The target is the flagellar biosynthesis protein FlgE from a Gammaproteobacteria bacterium.

Target sequence: MAITPITGTALKGIQRGMQGIHRNAAEIASQGQAGTALPTKDAVRAMVELHQNTLMTTSSLTVFKAADQMIGSLLDIKA

Starting minibinder sequence: SLMKILLEKLKGIVEILKEVFETQKKRKGKEAKEILELIKKNFEELKQEFEIVKKHVDDEDLEEVEEILEEIKELEEEI

The predicted pose of the binder on its target:
């Protein structure tokens, strides 16, 4: 019971995080057009947001994986 | 560098997403199919991010990005 709500919440976190990462990547790339230009305030903000979005995505994926593996182990789905 | 930080975060997401993919590929039912569709969308977004990274990294990191892109392409073909 609790696992189903957890997996659903994790999937939404993954989707939301990936959308943010896409935006952050585009922002960072636009700031780095010449390679190693000095960071602007916008580039720093994008990096902070990238970190937050990545953490949301990876944490959500980790929670999903852990919950799903626990269900799989309990259901004896190994070959 | 900013792009290296982005690359490392994207790699972490790919690793976890692959594990979720492998688990869901073995399962049957509507939930597993919905998760595989989400995984496919996430892989597509990751490919776009890796394409951005590819344009802005050194030759060493470029080779790694291309390996990851090829791996993602193969995983998507299984979906």
């Amino acid at each position: 019971m609790a696992i189903t709500p957890i997996t659903g919440t994790a999937l939404k976190g993954i989707q939301r995080g990936m959308q943010g990462i896409h935006r952050n990547a585009a922002e960072i790339a636009s700031q780095g057009q010449a390679g190693t230009a000095l960071p602007t305030k916008d580039a720093v903000r994008a990096m902070v947001e990238l970190h937050q979005n990545t953490l949301m995505t990876t944490s959500s994926l980790t929670v999903f994986k852990a919950a799903d593996q626990m269900i799989g182990s309990l259901l004896d789905i190994k070959a | 560098s900013l792009m290296k930080i982005l690359l490392e975060k994207l790699k972490g997401i790919v690793e976890i997403l692959k594990e979720v993919f492998e688990t869901q590929k073995k399962r049957k039912g509507k939930e597993a199919k919905e998760i595989l569709e989400l995984i496919k969308k996430n892989f597509e977004e990751l490919k776009q991010e890796f394409e951005i990274v590819k344009k802005h990294v050194d030759d060493e990191d470029l080779e790694e990005v291309e390996e990851i892109l090829e791996e993602i392409k193969e995983l998507e073909e299984e979906i």

Every structure and binding outcome described here is computed rather than measured.

## Round 1

With arginine in place of the binder's Ile13 and aspartate in place of Glu49, predicted affinity decreases relative to the starting design, our first template. Ile13, on helix 1, lies against target Met18 and Thr57, while Glu49, on helix 2, hydrogen-bonds to target His22. The variant cannot be placed reliably, perhaps because arginine brings charge into a largely nonpolar patch.

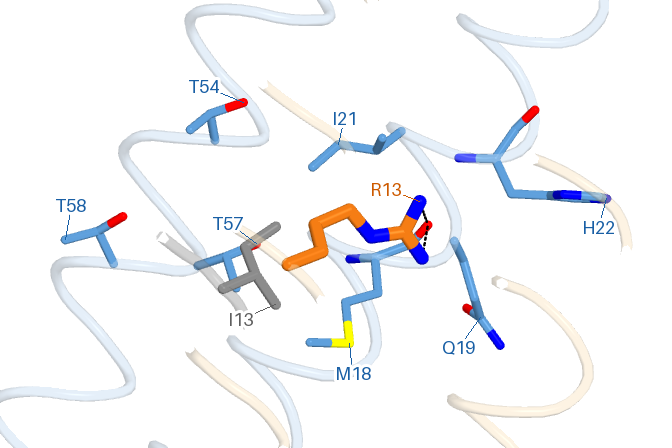
Arginine in place of Ile13 near target Met18 and Thr57, with the old side chain gray, the new one orange and target residues blue. Here and below, any dashes link polar atoms that lie close in one sampled model; only those that persist from model to model count as bonds in the text.

## Round 2

Given methionine in place of Leu6, phenylalanine in place of Leu17 and tryptophan in place of Arg27, the complex is expected to be less stable. In the template, Leu6 meets target Ala25 and Leu50, and Leu17 grazes target Leu61. The new binding geometry is uncertain, but tryptophan cannot reproduce Arg27's salt bridge from the loop to target Asp68.

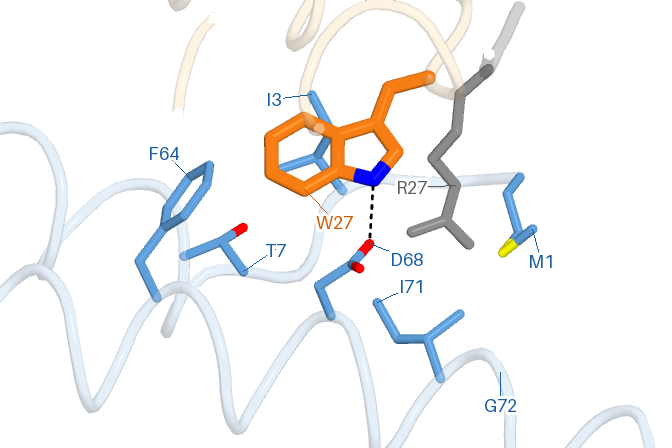
Tryptophan in place of Arg27, near target Phe64 and Asp68.

## Round 3

According to the prediction, leucine in place of Glu45 makes the binder no better or worse at holding the target. Leucine keeps the contact with target Met18 and adds target His22, while Glu49's hydrogen bond shifts to that histidine's backbone. The template stays.

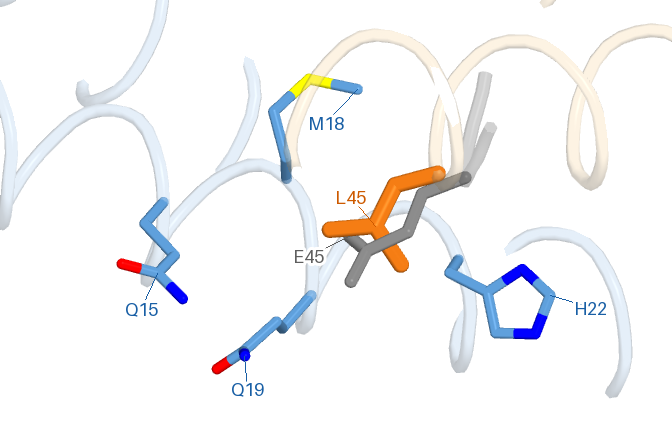
Leucine in place of Glu45, beside target Met18 and His22.

## Round 4

Following glutamate in place of Lys9 and methionine in place of Glu31, modelled affinity falls. Lys9 lies along target Leu50 and Thr54 and hydrogen-bonds to target His51; Glu31 has no stable contact. No dependable pose emerges, and the shorter, oppositely charged side chain at position 9 is one possible cause.

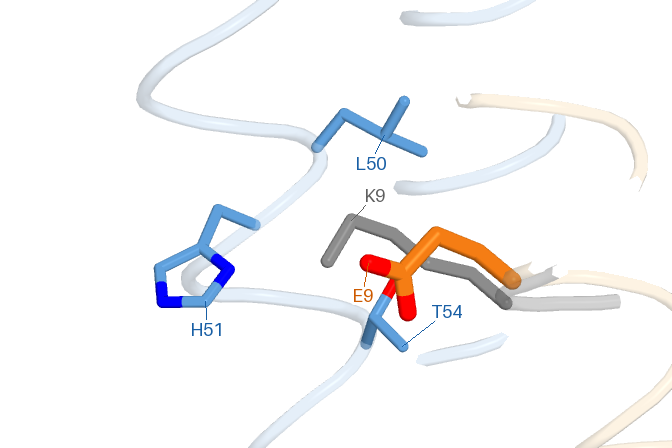
Glutamate in place of Lys9, near target Leu50, His51 and Thr54.

## Round 5

If the binder acquires isoleucine in place of Lys9, valine in place of Ile13 and phenylalanine in place of His56, the computed complex is less stable. Isoleucine cannot make Lys9's hydrogen bond, valine shortens the side chain facing target Met18, and His56 only brushes target Ala29 and Gln33. With the new pose unresolved, the cause stays open.

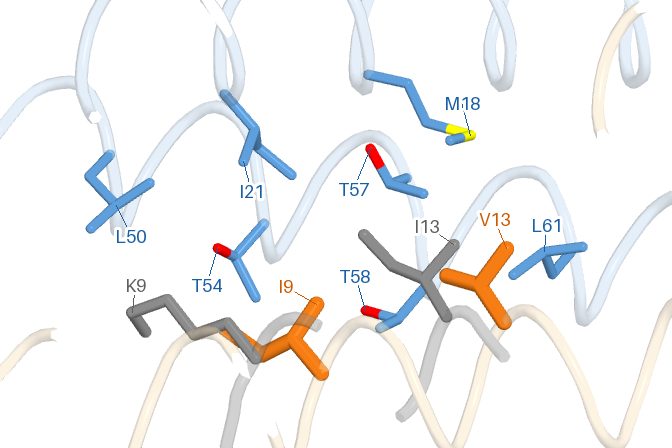
Valine in place of Ile13 and isoleucine in place of Lys9, near target Met18, Leu50 and Thr54.

## Round 6

Tryptophan in place of Ile13, alanine in place of Val20 and lysine in place of Arg27 weaken the predicted hold. The binder's placement is again doubtful. Tryptophan may crowd target Met18 and Thr57, and alanine offers less surface than valine to target Phe64.

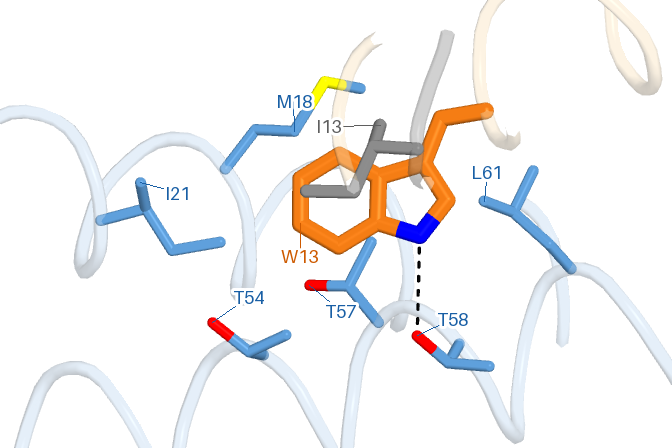
Tryptophan in place of Ile13, near target Met18 and Thr57.

## Round 7

With phenylalanine in place of Ile5 and aspartate in place of Glu49, predicted affinity increases. Ile5 hardly reaches target Met47, whereas the larger ring rests on both Met47 and Leu50 of the target, plausibly burying more nonpolar surface. Asp49 preserves the hydrogen bond to target His22, which points suspicion in round 1 toward Arg13. Both edits enter the template.

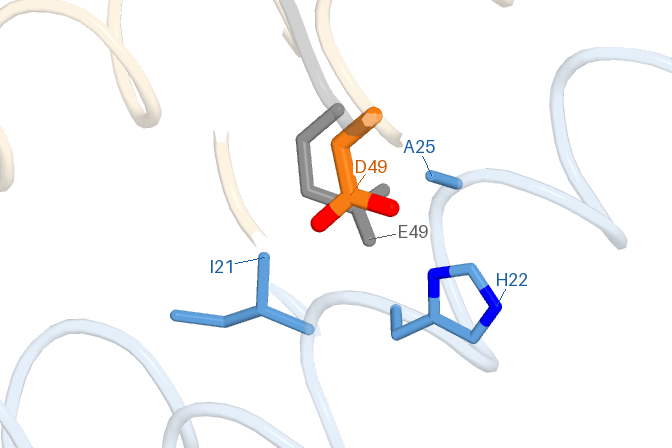
Aspartate in place of Glu49, beside target His22 and Ala25.

## Round 8

Once the binder has alanine in place of Leu2, the complex is expected to be more stable. Leucine touches target Ile28 and Met47, and alanine retains only Met47. The contacts do not explain this gain, but it belongs to this single edit, which is kept.

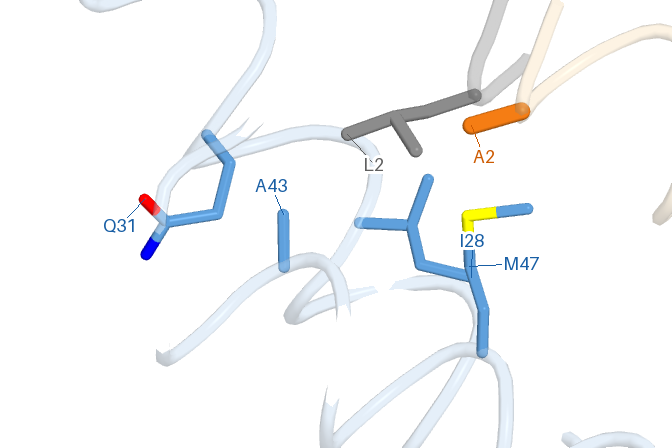
Alanine in place of Leu2, near target Ile28 and Met47.

## Round 9

In the model, isoleucine in place of Leu38, leucine in place of Ile52 and phenylalanine in place of Leu75 make the binder worse at holding the target. Position 38 still meets target Leu11, and Leu52 adds target Ala29 to its contact with target Ala25. Position 75, on helix 3, has no lasting contact either way. These contacts leave the decline unexplained.

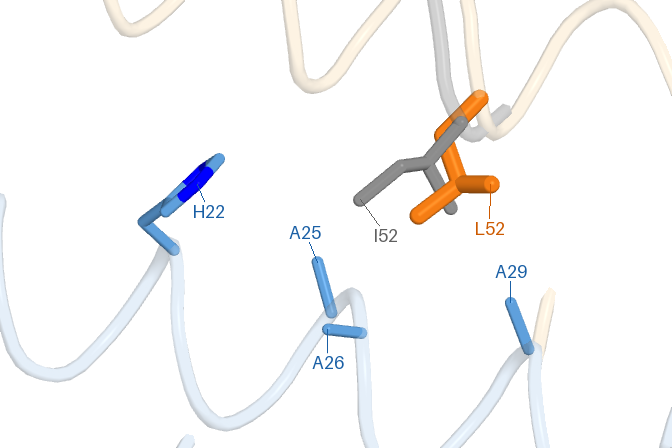
Leucine in place of Ile52, near target Ala25 and Ala29.

## Round 10

Following glutamate in place of Ile16, leucine in place of Glu45 and leucine in place of Ile52, computed affinity rises. Glu16 gives up target Thr58, stays against target Leu61 and forms a salt bridge with target Lys65. Leu45 spans target Met18, Gln19 and His22, and Leu52 covers target Ala25 and Ala26. The charge pairing is an appealing explanation, though it is not tested alone. All three edits carry forward.

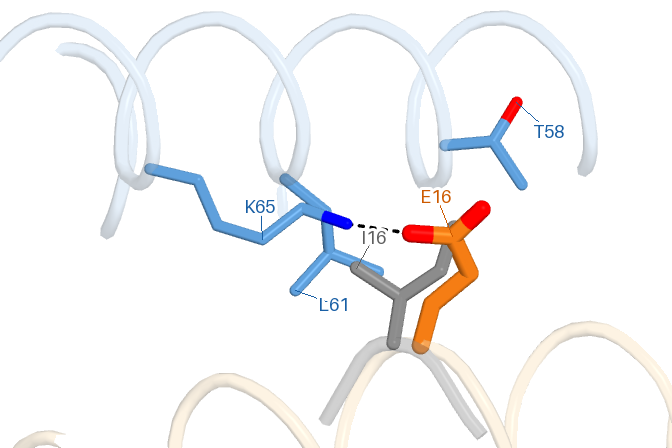
Glutamate in place of Ile16, near target Leu61 and Lys65.

## Round 11

Given isoleucine in place of Met3, valine in place of Ile13 and glutamine in place of Asn42, the predicted complex is more stable. Ile3 keeps target Ile28 but loses target Ala29. Val13 releases target Thr54 and Thr57 and, like position 42, stays on target Met18. Meanwhile binder Leu6 gains target Ile28, and binder Leu17 and Val20 gain target Leu61, suggesting that smaller side chains let helix 1 settle differently. This becomes the template.

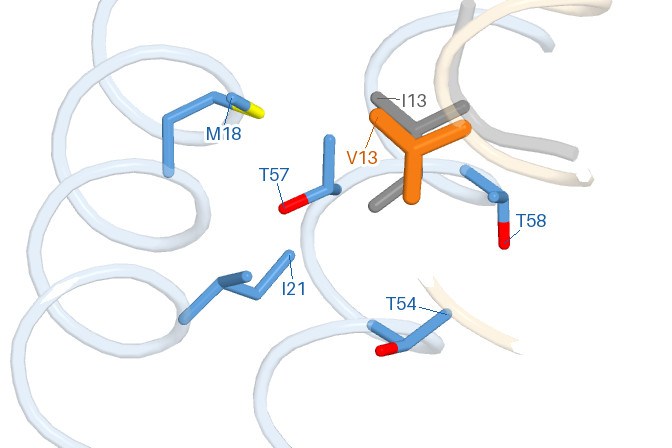
Valine in place of Ile13, near target Met18, Thr54 and Thr57.

## Round 12

Leucine in place of Lys11, lysine in place of Glu34 and alanine in place of Val53 leave the predicted hold about the same. Only Glu34 reaches the target, skimming its Ile3, and none of the replacements makes a persistent contact. The template stands.

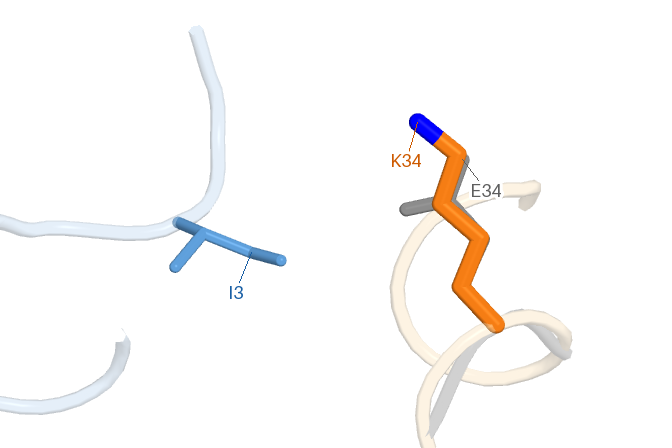
Lysine in place of Glu34, with target Ile3.

## Round 13

With leucine in place of Gly29, modelled affinity is maintained. Neither residue engages the target steadily from this loop, so the added bulk presumably has nothing to bind. The edit is not kept.

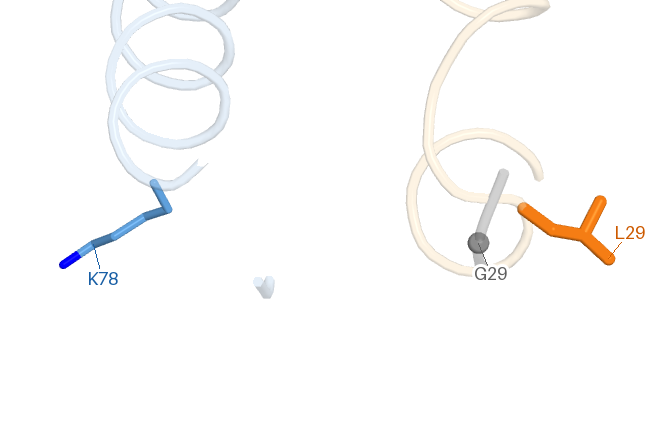
Leucine in place of Gly29, with target Lys78.

## Round 14

If the binder acquires arginine in place of Leu10, valine in place of Ile35 and tyrosine in place of Gln48, the complex is predicted to be far less stable. Leu10 scarcely touches target Ile21, whereas arginine presses against it and hydrogen-bonds to its backbone. Val35 keeps target Leu11 and Phe64, Tyr48 keeps target His22, and binder Ile3 loses target Ile28. Burying arginine's charge may cost more than the hydrogen bond repays, though no edit is isolated.

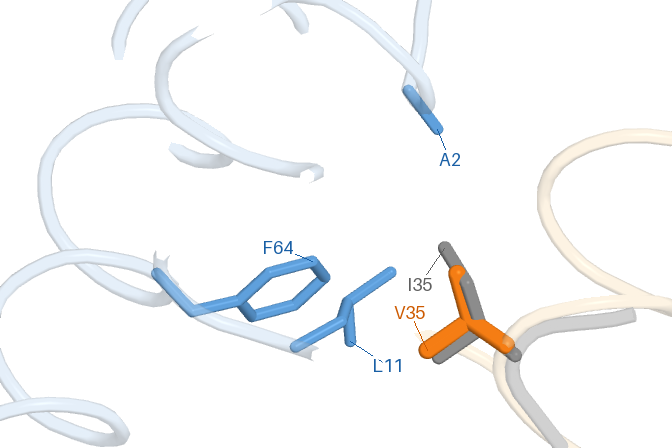
Valine in place of Ile35, near target Leu11 and Phe64.

## Round 15

According to the prediction, proline in place of Ala2, methionine in place of Leu6 and phenylalanine in place of Leu45 make little difference to the binder's hold. Pro2 adds target Pro39, Met6 reproduces leucine's contacts, and Phe45 keeps target His22 but loses target Met18. Gains and losses may cancel, and the template stays.

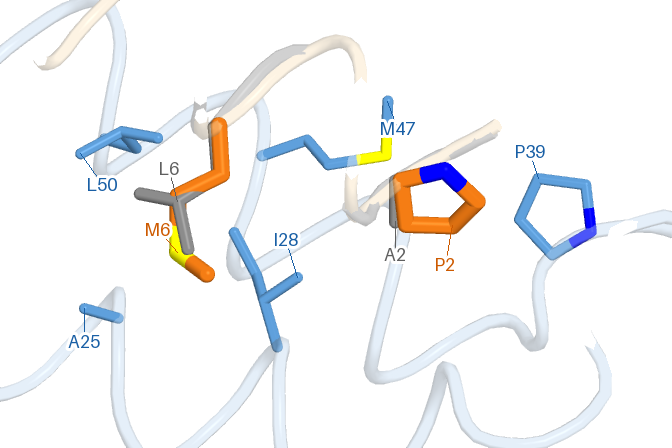
Methionine in place of Leu6 and proline in place of Ala2, near target Ile28, Pro39, Met47 and Leu50.

## Round 16

Following arginine in place of Lys9, lysine in place of Glu31 and threonine in place of Ile35, computed affinity is maintained. Arg9 still lies along target Leu50 and Thr54 without the hydrogen bond to target His51, so that bond appears dispensable. Lys31 leaves the target's first three residues, and Thr35 retains target Phe64 but not Leu11. None is adopted.

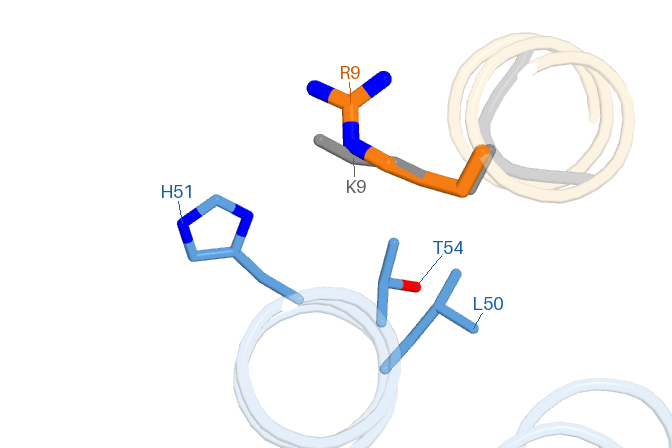
Arginine in place of Lys9, near target Leu50, His51 and Thr54.

## What this target wants

The best design is the template from round 11, predicted to bind far better than the start, with a confidently modelled interface.

Final sequence: SAIKFLLEKLKGVVEELKEVFETQKKRKGKEAKEILELIKKQFELLKQDFELVKKHVDDEDLEEVEEILEEIKELEEEI

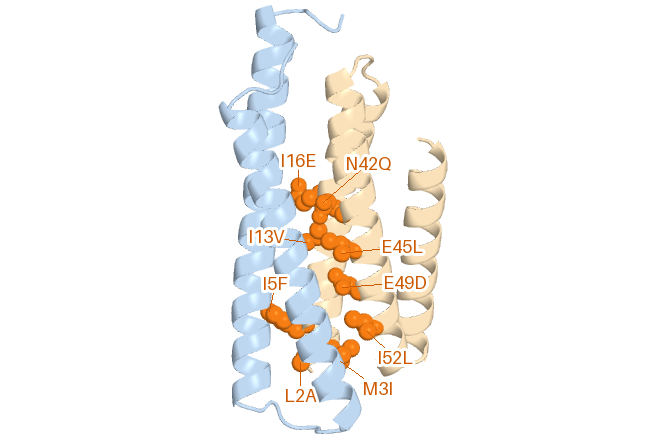
The whole final complex, with the target pale blue, the binder pale orange and side chains that differ from the start as orange spheres.

The predictions favor nonpolar packing along the binder's first two helices. Phe5 and Leu6 cover the target's Met47, Leu50 and Ile28 patch, with a small residue preferred over leucine at position 2. Val13, Leu45 and Leu46 surround target Met18, while Leu17, Val20, Ile35 and Leu38 meet the surface formed by target Leu61, Phe64 and Leu11.

Among polar residues, the favored designs pair acidic positions 16 and 19 with target Lys65, Arg27 with target Asp68, and Asp49 with target His22. Position 9 seems to suit a long, positively charged side chain.

The predictions argue against arginine at positions 10 or 13, tryptophan at 13 or 27, and glutamate or isoleucine at 9, although each appears only alongside other edits. Changes away from the interface bring no evident predicted gain, and extra contacts alone do not guarantee one.